# A nanobody against aspartate 1-decarboxylase

A tyrosine presents its aromatic ring from a loop of bacterial aspartate 1-decarboxylase, the target here. It shares the binding site with short strands and a second, proline-containing loop.

Target sequence: MLRNFLRSKIHGAVVTEANTAYVGSLAIDEDLMDLAGIQENEVVHIANVSNGERLTTYAIRAPRGSRVICANGAAAHRVSVGDKIIIFVFGWYDEREAAQHHPALVFVDRENKATHRPLREDHAQTAEEIATAEELIFLS

Starting nanobody: DVQLQESGGGLVQAGGSLRLSCAASGSLSKFYLVGWWRQAPGKEREFVARIARSGKTFLADSVKGRFTISIDSAENTLALQMNRLKPEDTAVYYCFAQSNRRYWGQGTQVTVSS

Modelled complex:
Amino acid sequence: MLRNFLRSKIHGAVVTEANTAYVGSLAIDEDLMDLAGIQENEVVHIANVSNGERLTTYAIRAPRGSRVICANGAAAHRVSVGDKIIIFVFGWYDEREAAQHHPALVFVDRENKATHRPLREDHAQTAEEIATAEELIFLS
Amino acid sequence: DVQLQESGGGLVQAGGSLRLSCAASGSLSKFYLVGWWRQAPGKEREFVARIARSGKTFLADSVKGRFTISIDSAENTLALQMNRLKPEDTAVYYCFAQSNRRYWGQGTQVTVSS
């Protein structure tokens, strides 16, 4: 039996552009996509920490190192430049895979650079951030 | 379809300056992402600078304080002013623009001699 589990997330990404005139997507710096294991055209879920909006779209690559997070098309109606978002991807796992699965958790600073440590040097804060992201997804 | 053409590359001594320009066949205001990337021999292409539609600029840490990116709306060109050049800045510099599609220029060579 396949069950749906969190595969990875990018936490604290700052929206750099929002453009209603283009085909719907979320453009993500390729460095962040690599760290999160997100491929181009994969379905991504967005929770907007700044305004409480939630949406689903698909990922496209932005050039590596650009630090771009850009909402295109209909997605751009749910975000504003400067908003803080969480980007989630889920996967379907059998019980064996799920028992061994550890989600990829990518935390970024306010310039959309991946950090080697949590923004706060506290084990409990990492757990709190995970729980908050899961709560936002399930409440949507 | 949009075409991007870089110019202004060349050979310069360390400490010198160069100004790169990128002309677009369509309005640059139509793109949500415009910027410069570079690729040194044997290395992967790396980010240099970009400018958002708001006018906010973003620069790689290695070039902050030395490089400036700008758009001339009247001339429809993207510019990169490169000051205090170092040998490590030697690379092919590519103009990039993105909307629904990604567009790369052909590149212009910058060589910084010691």

All structures and binding changes were predicted by a computer model, and none was measured. Numbering runs sequentially along each chain, with no antibody scheme. Every edit was to the binder, and each mutant was made from, and compared with, the best design so far.

## 1. Ala52→Leu

Ala52, in CDR2, only grazed the target's Glu17. The binder bearing Ala52→Leu was predicted to engage the target far less tightly than the starting design. No reliable complex emerged, so the cause was uncertain, though leucine may have lacked room in this setting.

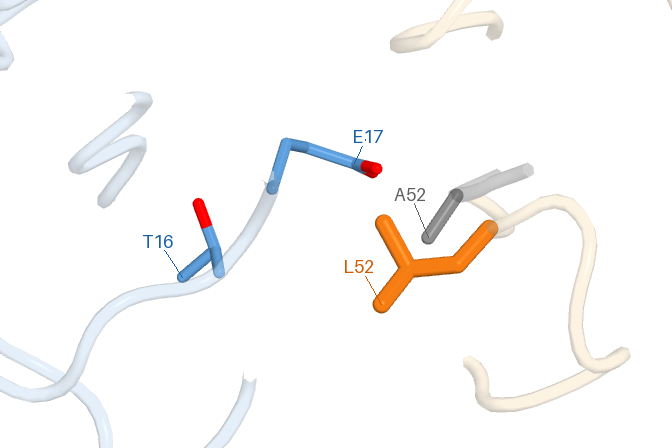
Ala52→Leu near the target's Thr16 and Glu17, with the old side chain gray, the new one orange and target residues blue. In every panel, a dashed line is a polar contact in that particular model; the text counts only contacts that most of the models share.

## 2. Arg53→Lys and Arg102→Ser

The backbone of Arg53, in CDR2, hydrogen-bonded to the target's Glu17. Arg102, in CDR3, formed a salt bridge with the target's Glu40 and a hydrogen bond to the backbone of its Arg61. With these edits present, the predicted hold stayed about the same, and neither was kept.

Lys53 hydrogen-bonded to the target's Tyr22, while Ser102 found no lasting partner. A gain may have offset a loss.

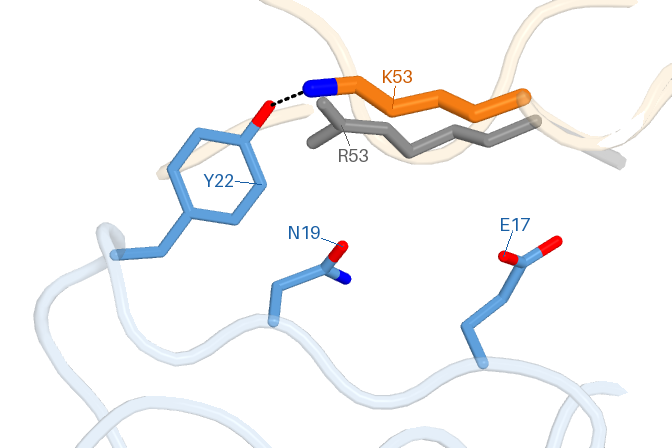
Arg53→Lys near the target's Glu17, Asn19 and Tyr22.

## 3. Arg53→Ile and Ser99→Lys

Arg53 offered its backbone to the target's Glu17, and Ser99, in CDR3, rested against the target's Tyr22. Judged against the starting design, this mutant's modelled hold was looser. Its placement was too uncertain to reveal contacts, and neither edit could be blamed individually.

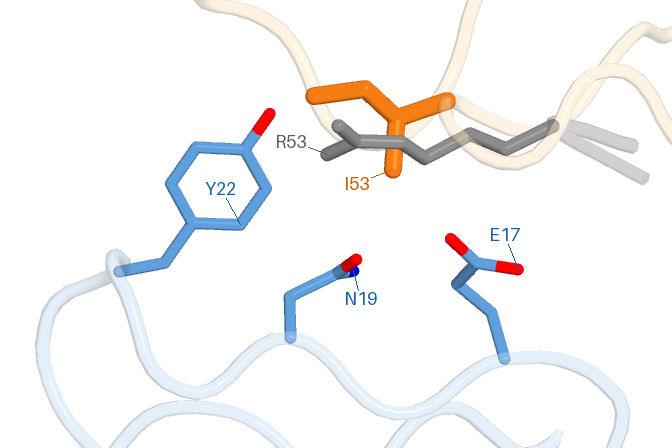
Arg53→Ile near the target's Glu17, Asn19 and Tyr22.

## 4. Phe58→Leu and Gln98→Met

Phe58, in CDR2, had no stable contact, while Gln98, in CDR3, hydrogen-bonded to the backbone of the target's Arg61. The binder was altered at both positions, and its predicted grip tightened greatly. This became the best design so far.

Leu58 lay against the target's Arg67, and Met98 against its Ile60 and Ala62. Flexible, nonpolar methionine plausibly suited that greasy patch, although the credit belonged to the pair. Elsewhere, the binder's Ala52 settled onto the target's Glu17, its Tyr32 traded the target's Ala27 for Asn19, and its Asp61 lost a salt bridge to the target's Lys113.

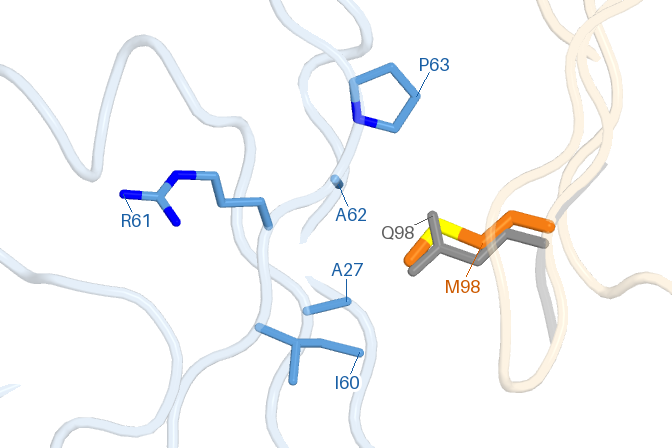
Gln98→Met near the target's Ile60, Arg61 and Ala62.

## 5. Phe96→Val

Phe96, in CDR3, leaned on the target's Pro63. With Phe96→Val, computed binding suffered severely, and no dependable arrangement was found. Aromatic rings stack well against proline, and valine was probably too short to replace that surface.

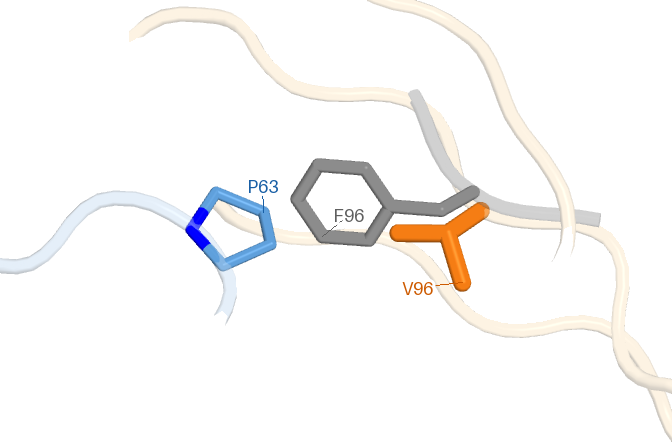
Phe96→Val beside the target's Pro63.

## 6. Arg102→Ser

Arg102 still linked the target's Glu40 to the backbone of its Arg61. Arg102→Ser alone gave a likely poorer binder than the best design so far, by prediction.

Short, neutral serine made no lasting contact, and the binder's Ala52 also left the target's Glu17. Losing the salt bridge probably mattered. Lys53 may have masked that cost in mutant 2, though the background also differed.

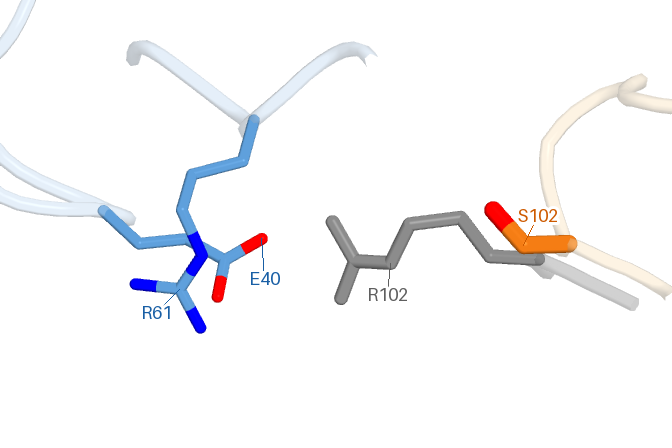
Arg102→Ser near the target's Glu40 and Arg61.

## 7. Ser99→Arg

Ser99 sat against the target's Tyr22. The binder bearing Ser99→Arg was expected to engage the target less tightly than the best design so far.

Arg99 touched the same tyrosine and gained no partner, while the binder's Ala52 lost contact with the target's Glu17. Together with mutant 3, this suggested that long, positive side chains fitted poorly here.

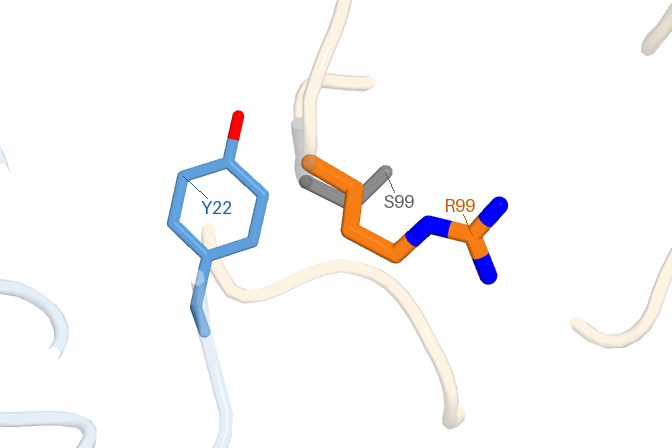
Ser99→Arg beside the target's Tyr22.

## 8. Lys30→Arg and Arg50→Thr

Lys30, in CDR1, hydrogen-bonded through its backbone to the target's Tyr22. Arg50, in CDR2, hydrogen-bonded to the backbone of the target's Ser66. With these edits in place, the predicted hold loosened sharply.

The model could not place the binder reliably. Threonine's short reach was a plausible cause, since Arg30 retained both backbone and charge, but the edits were not separated.

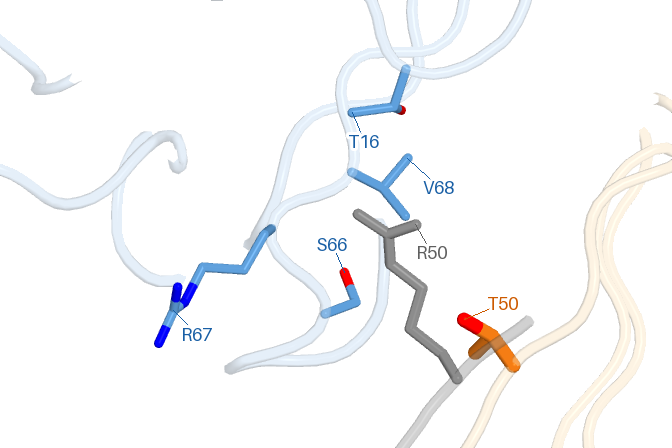
Arg50→Thr near the target's Ser66, Arg67 and Val68.

## 9. Arg102→Ile

Arg102 paired with the target's Glu40 and bonded to its Arg61 backbone. Against the best design so far, the Arg102→Ile mutant's computed hold was far looser, with no trustworthy complex. An isoleucine side chain offers neither charge nor a hydrogen-bond donor, which probably left those polar partners unsatisfied.

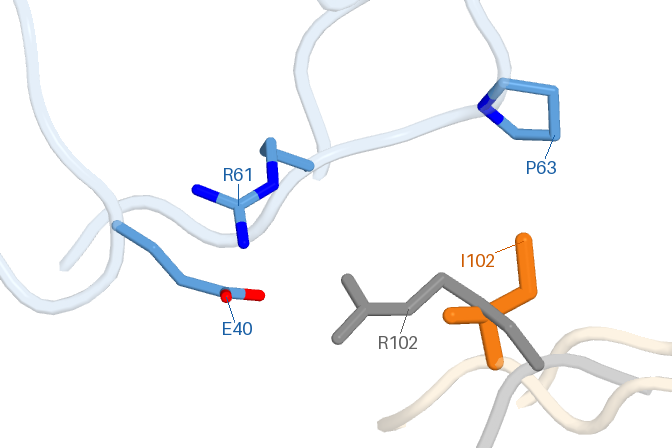
Arg102→Ile near the target's Glu40, Arg61 and Pro63.

## 10. Asn100→Tyr and Arg102→Glu

Asn100, in CDR3, touched the target's Val23 and hydrogen-bonded to its backbone, while Arg102 held the target's Glu40 and Arg61. These edits together greatly loosened the predicted grip.

No convincing arrangement emerged. Glu102 may have been repelled by the target's Glu40, and the bulk of Tyr100 may also have contributed.

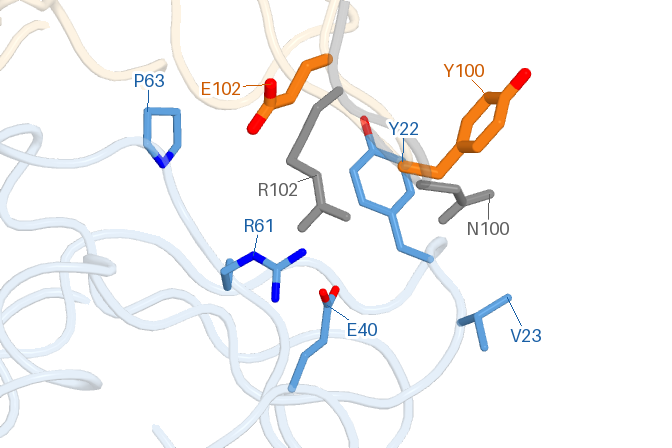
Asn100→Tyr and Arg102→Glu near the target's Tyr22, Val23, Glu40 and Arg61.

## 11. Arg50→Asn

Arg50 reached the backbone of the target's Ser66. With Arg50→Asn, modelled binding suffered badly, and the binder's position became uncertain. Asparagine can donate hydrogen bonds but is much shorter and uncharged. As with threonine, the loss of arginine's reach or charge seemed the likely problem.

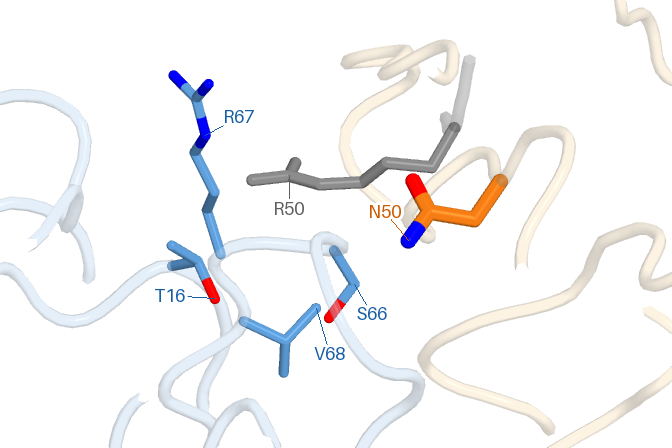
Arg50→Asn near the target's Ser66, Arg67 and Val68.

## 12. Tyr32→Trp

Tyr32, in CDR1, lay against the target's Asn19, Tyr22 and Cys70. Tyr32→Trp was predicted to give a better binder than the best design so far, and was carried forward.

Trp32 kept the target's Tyr22 and Cys70, left Asn19, and reached Ala27 and Val68. The larger ring probably covered this mostly nonpolar surface more fully, outweighing the contact that the binder's Met98 lost with the target's Ala62.

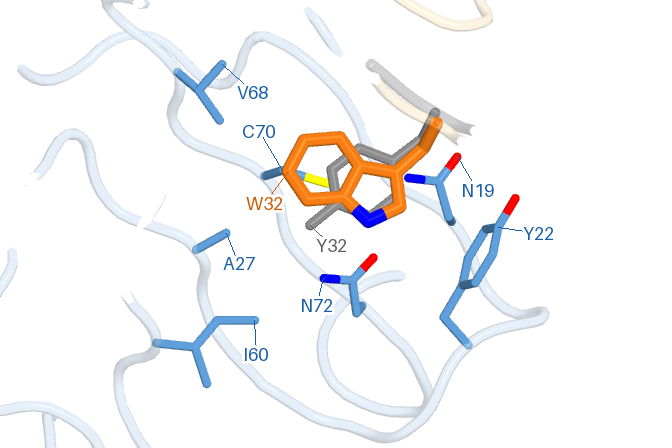
Tyr32→Trp among the target's Tyr22, Ala27, Val68 and Cys70.

## 13. Arg102→Trp

Arg102 retained its links to the target's Glu40 and Arg61. The binder bearing Arg102→Trp was predicted to engage the target much less tightly than the best design so far.

Trp102 kept the backbone hydrogen bond and pressed against the target's Arg61, Ala62 and Pro63, but the salt bridge vanished. The binder's framework Trp37 also lost the target's Arg64 and Ser66, and its Asn100 lost the bond to the target's Val23. Added packing apparently could not repay the missing charge and disturbed neighbours.

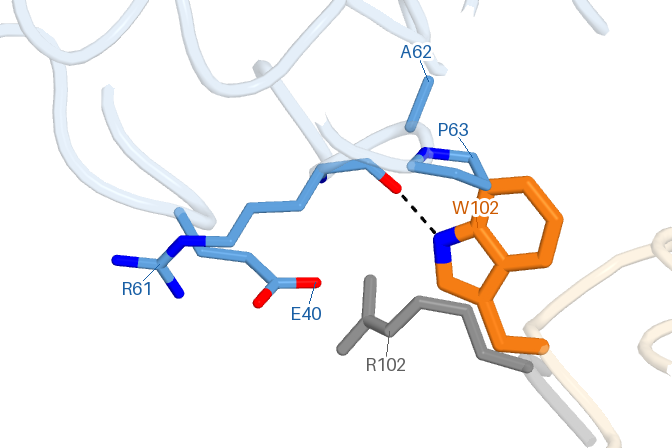
Arg102→Trp near the target's Glu40, Arg61, Ala62 and Pro63.

## 14. Ala52→Leu

Ala52 now rested on the target's Glu17, in a binder containing Trp32, Leu58 and Met98. With Ala52→Leu present, the predicted hold tightened, and the edit was kept.

Leu52 covered the target's Thr16 as well as Glu17. The binder's Arg50 and Met98 regained packing with the target's Ser66 and Ala62, respectively, while its Trp104 left the target's Pro63. The same edit had fared very poorly in mutant 1, so the intervening changes may have seated CDR2 where leucine could fit.

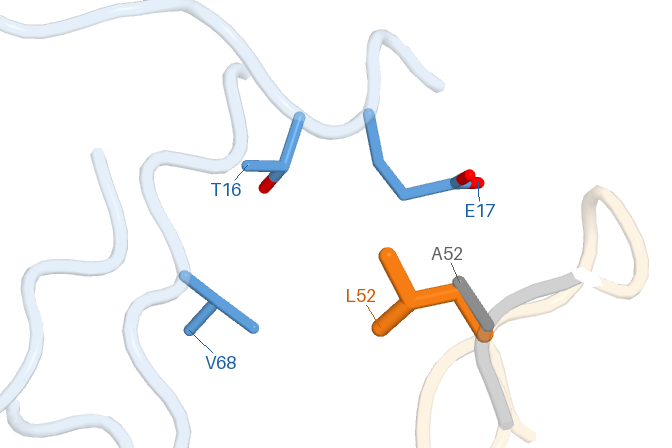
Ala52→Leu near the target's Thr16, Glu17 and Val68.

## 15. Leu52→Tyr

Leu52 spanned the target's Thr16 and Glu17. Judged against the best design so far, the Leu52→Tyr mutant's modelled hold was looser.

Tyr52 kept only the target's Thr16. The binder's Ser54 lost its hydrogen bonding to the target's Glu17, and its Met98 left the target's Ala62. The ring may have displaced CDR2, at a cost that new contacts, including a salt bridge from the binder's Arg50 to the target's Glu17, did not recover.

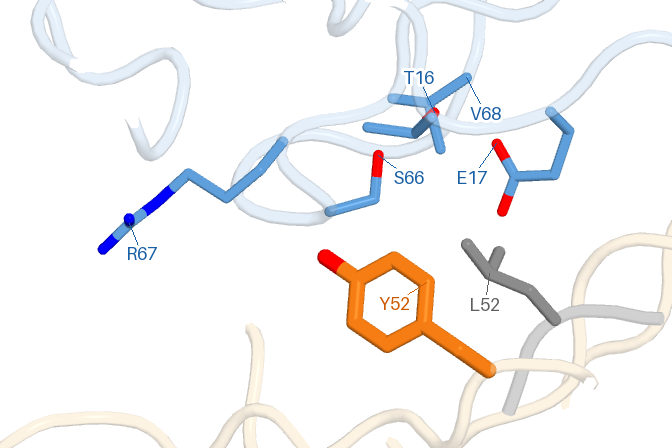
Leu52→Tyr near the target's Thr16, Glu17 and Val68.

## 16. Leu58→Phe and Arg102→Lys

Leu58 lay against the target's Arg67, and Arg102 joined the target's Glu40 and Arg61. The binder was altered at both sites, and its computed grip loosened greatly.

Lys102 preserved the salt bridge and backbone bond, but Phe58 made no stable contact, and the binder's Ser54 lost the target's Glu17. This pointed toward CDR2 without clearing lysine of blame.

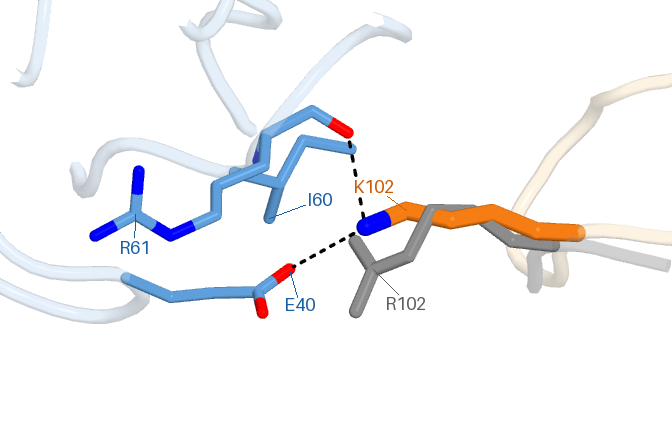
Arg102→Lys near the target's Glu40, Ile60 and Arg61.

## 17. Lys30→Tyr

Lys30 hydrogen-bonded through its backbone to the target's Tyr22. With Lys30→Tyr, predicted binding was essentially unaffected, and lysine was retained. Tyr30 made the same backbone bond, which probably explained why the side chain mattered little.

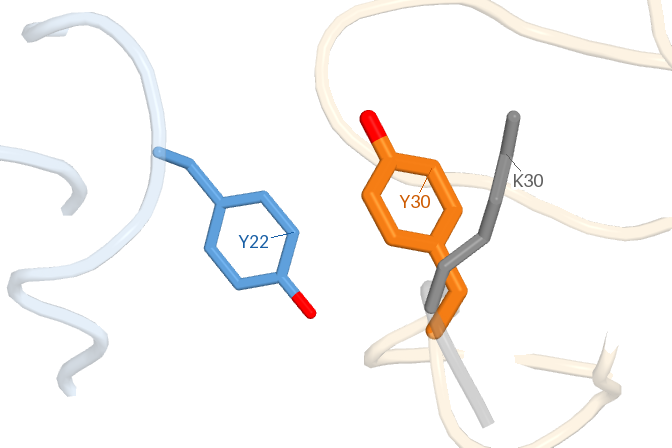
Lys30→Tyr beside the target's Tyr22.

## The resulting design and what the target wants

The best design overall was mutant 14, carrying Tyr32→Trp, Ala52→Leu, Phe58→Leu and Gln98→Met. It was predicted to bind far better than the starting nanobody, with a confidently modelled interface.

Final sequence: DVQLQESGGGLVQAGGSLRLSCAASGSLSKFWLVGWWRQAPGKEREFVARILRSGKTLLADSVKGRFTISIDSAENTLALQMNRLKPEDTAVYYCFAMSNRRYWGQGTQVTVSS

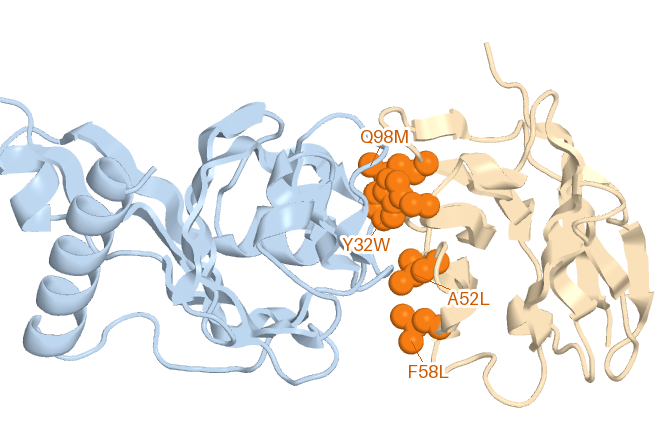
The whole final complex, with the target pale blue, the binder pale orange and side chains that differ from the start as orange spheres.

The predictions favored well-fitted nonpolar side chains on the binder: Trp32 over the target's Tyr22, Ala27, Val68 and Cys70, and Phe96 on its Pro63. Met98 against the target's Ile60 and Ala62 and Leu58 against its Arg67 were favored as a pair. Leu52 suited the target's Thr16 and Glu17, but only once the other retained edits were present.

They also favored long, positive anchors: the binder's Arg50 reaching the target's Ser66 backbone, and its Arg102 joining the target's Glu40 and Arg61 backbone. Binder position 30, which bonded through its backbone, tolerated tyrosine, while position 99 did best as a small serine.

The changes to avoid, by these predictions, were shortening the binder's Arg50 or Phe96, removing the positive charge at 102, and placing tyrosine at 52 or a long, positive side chain at 99.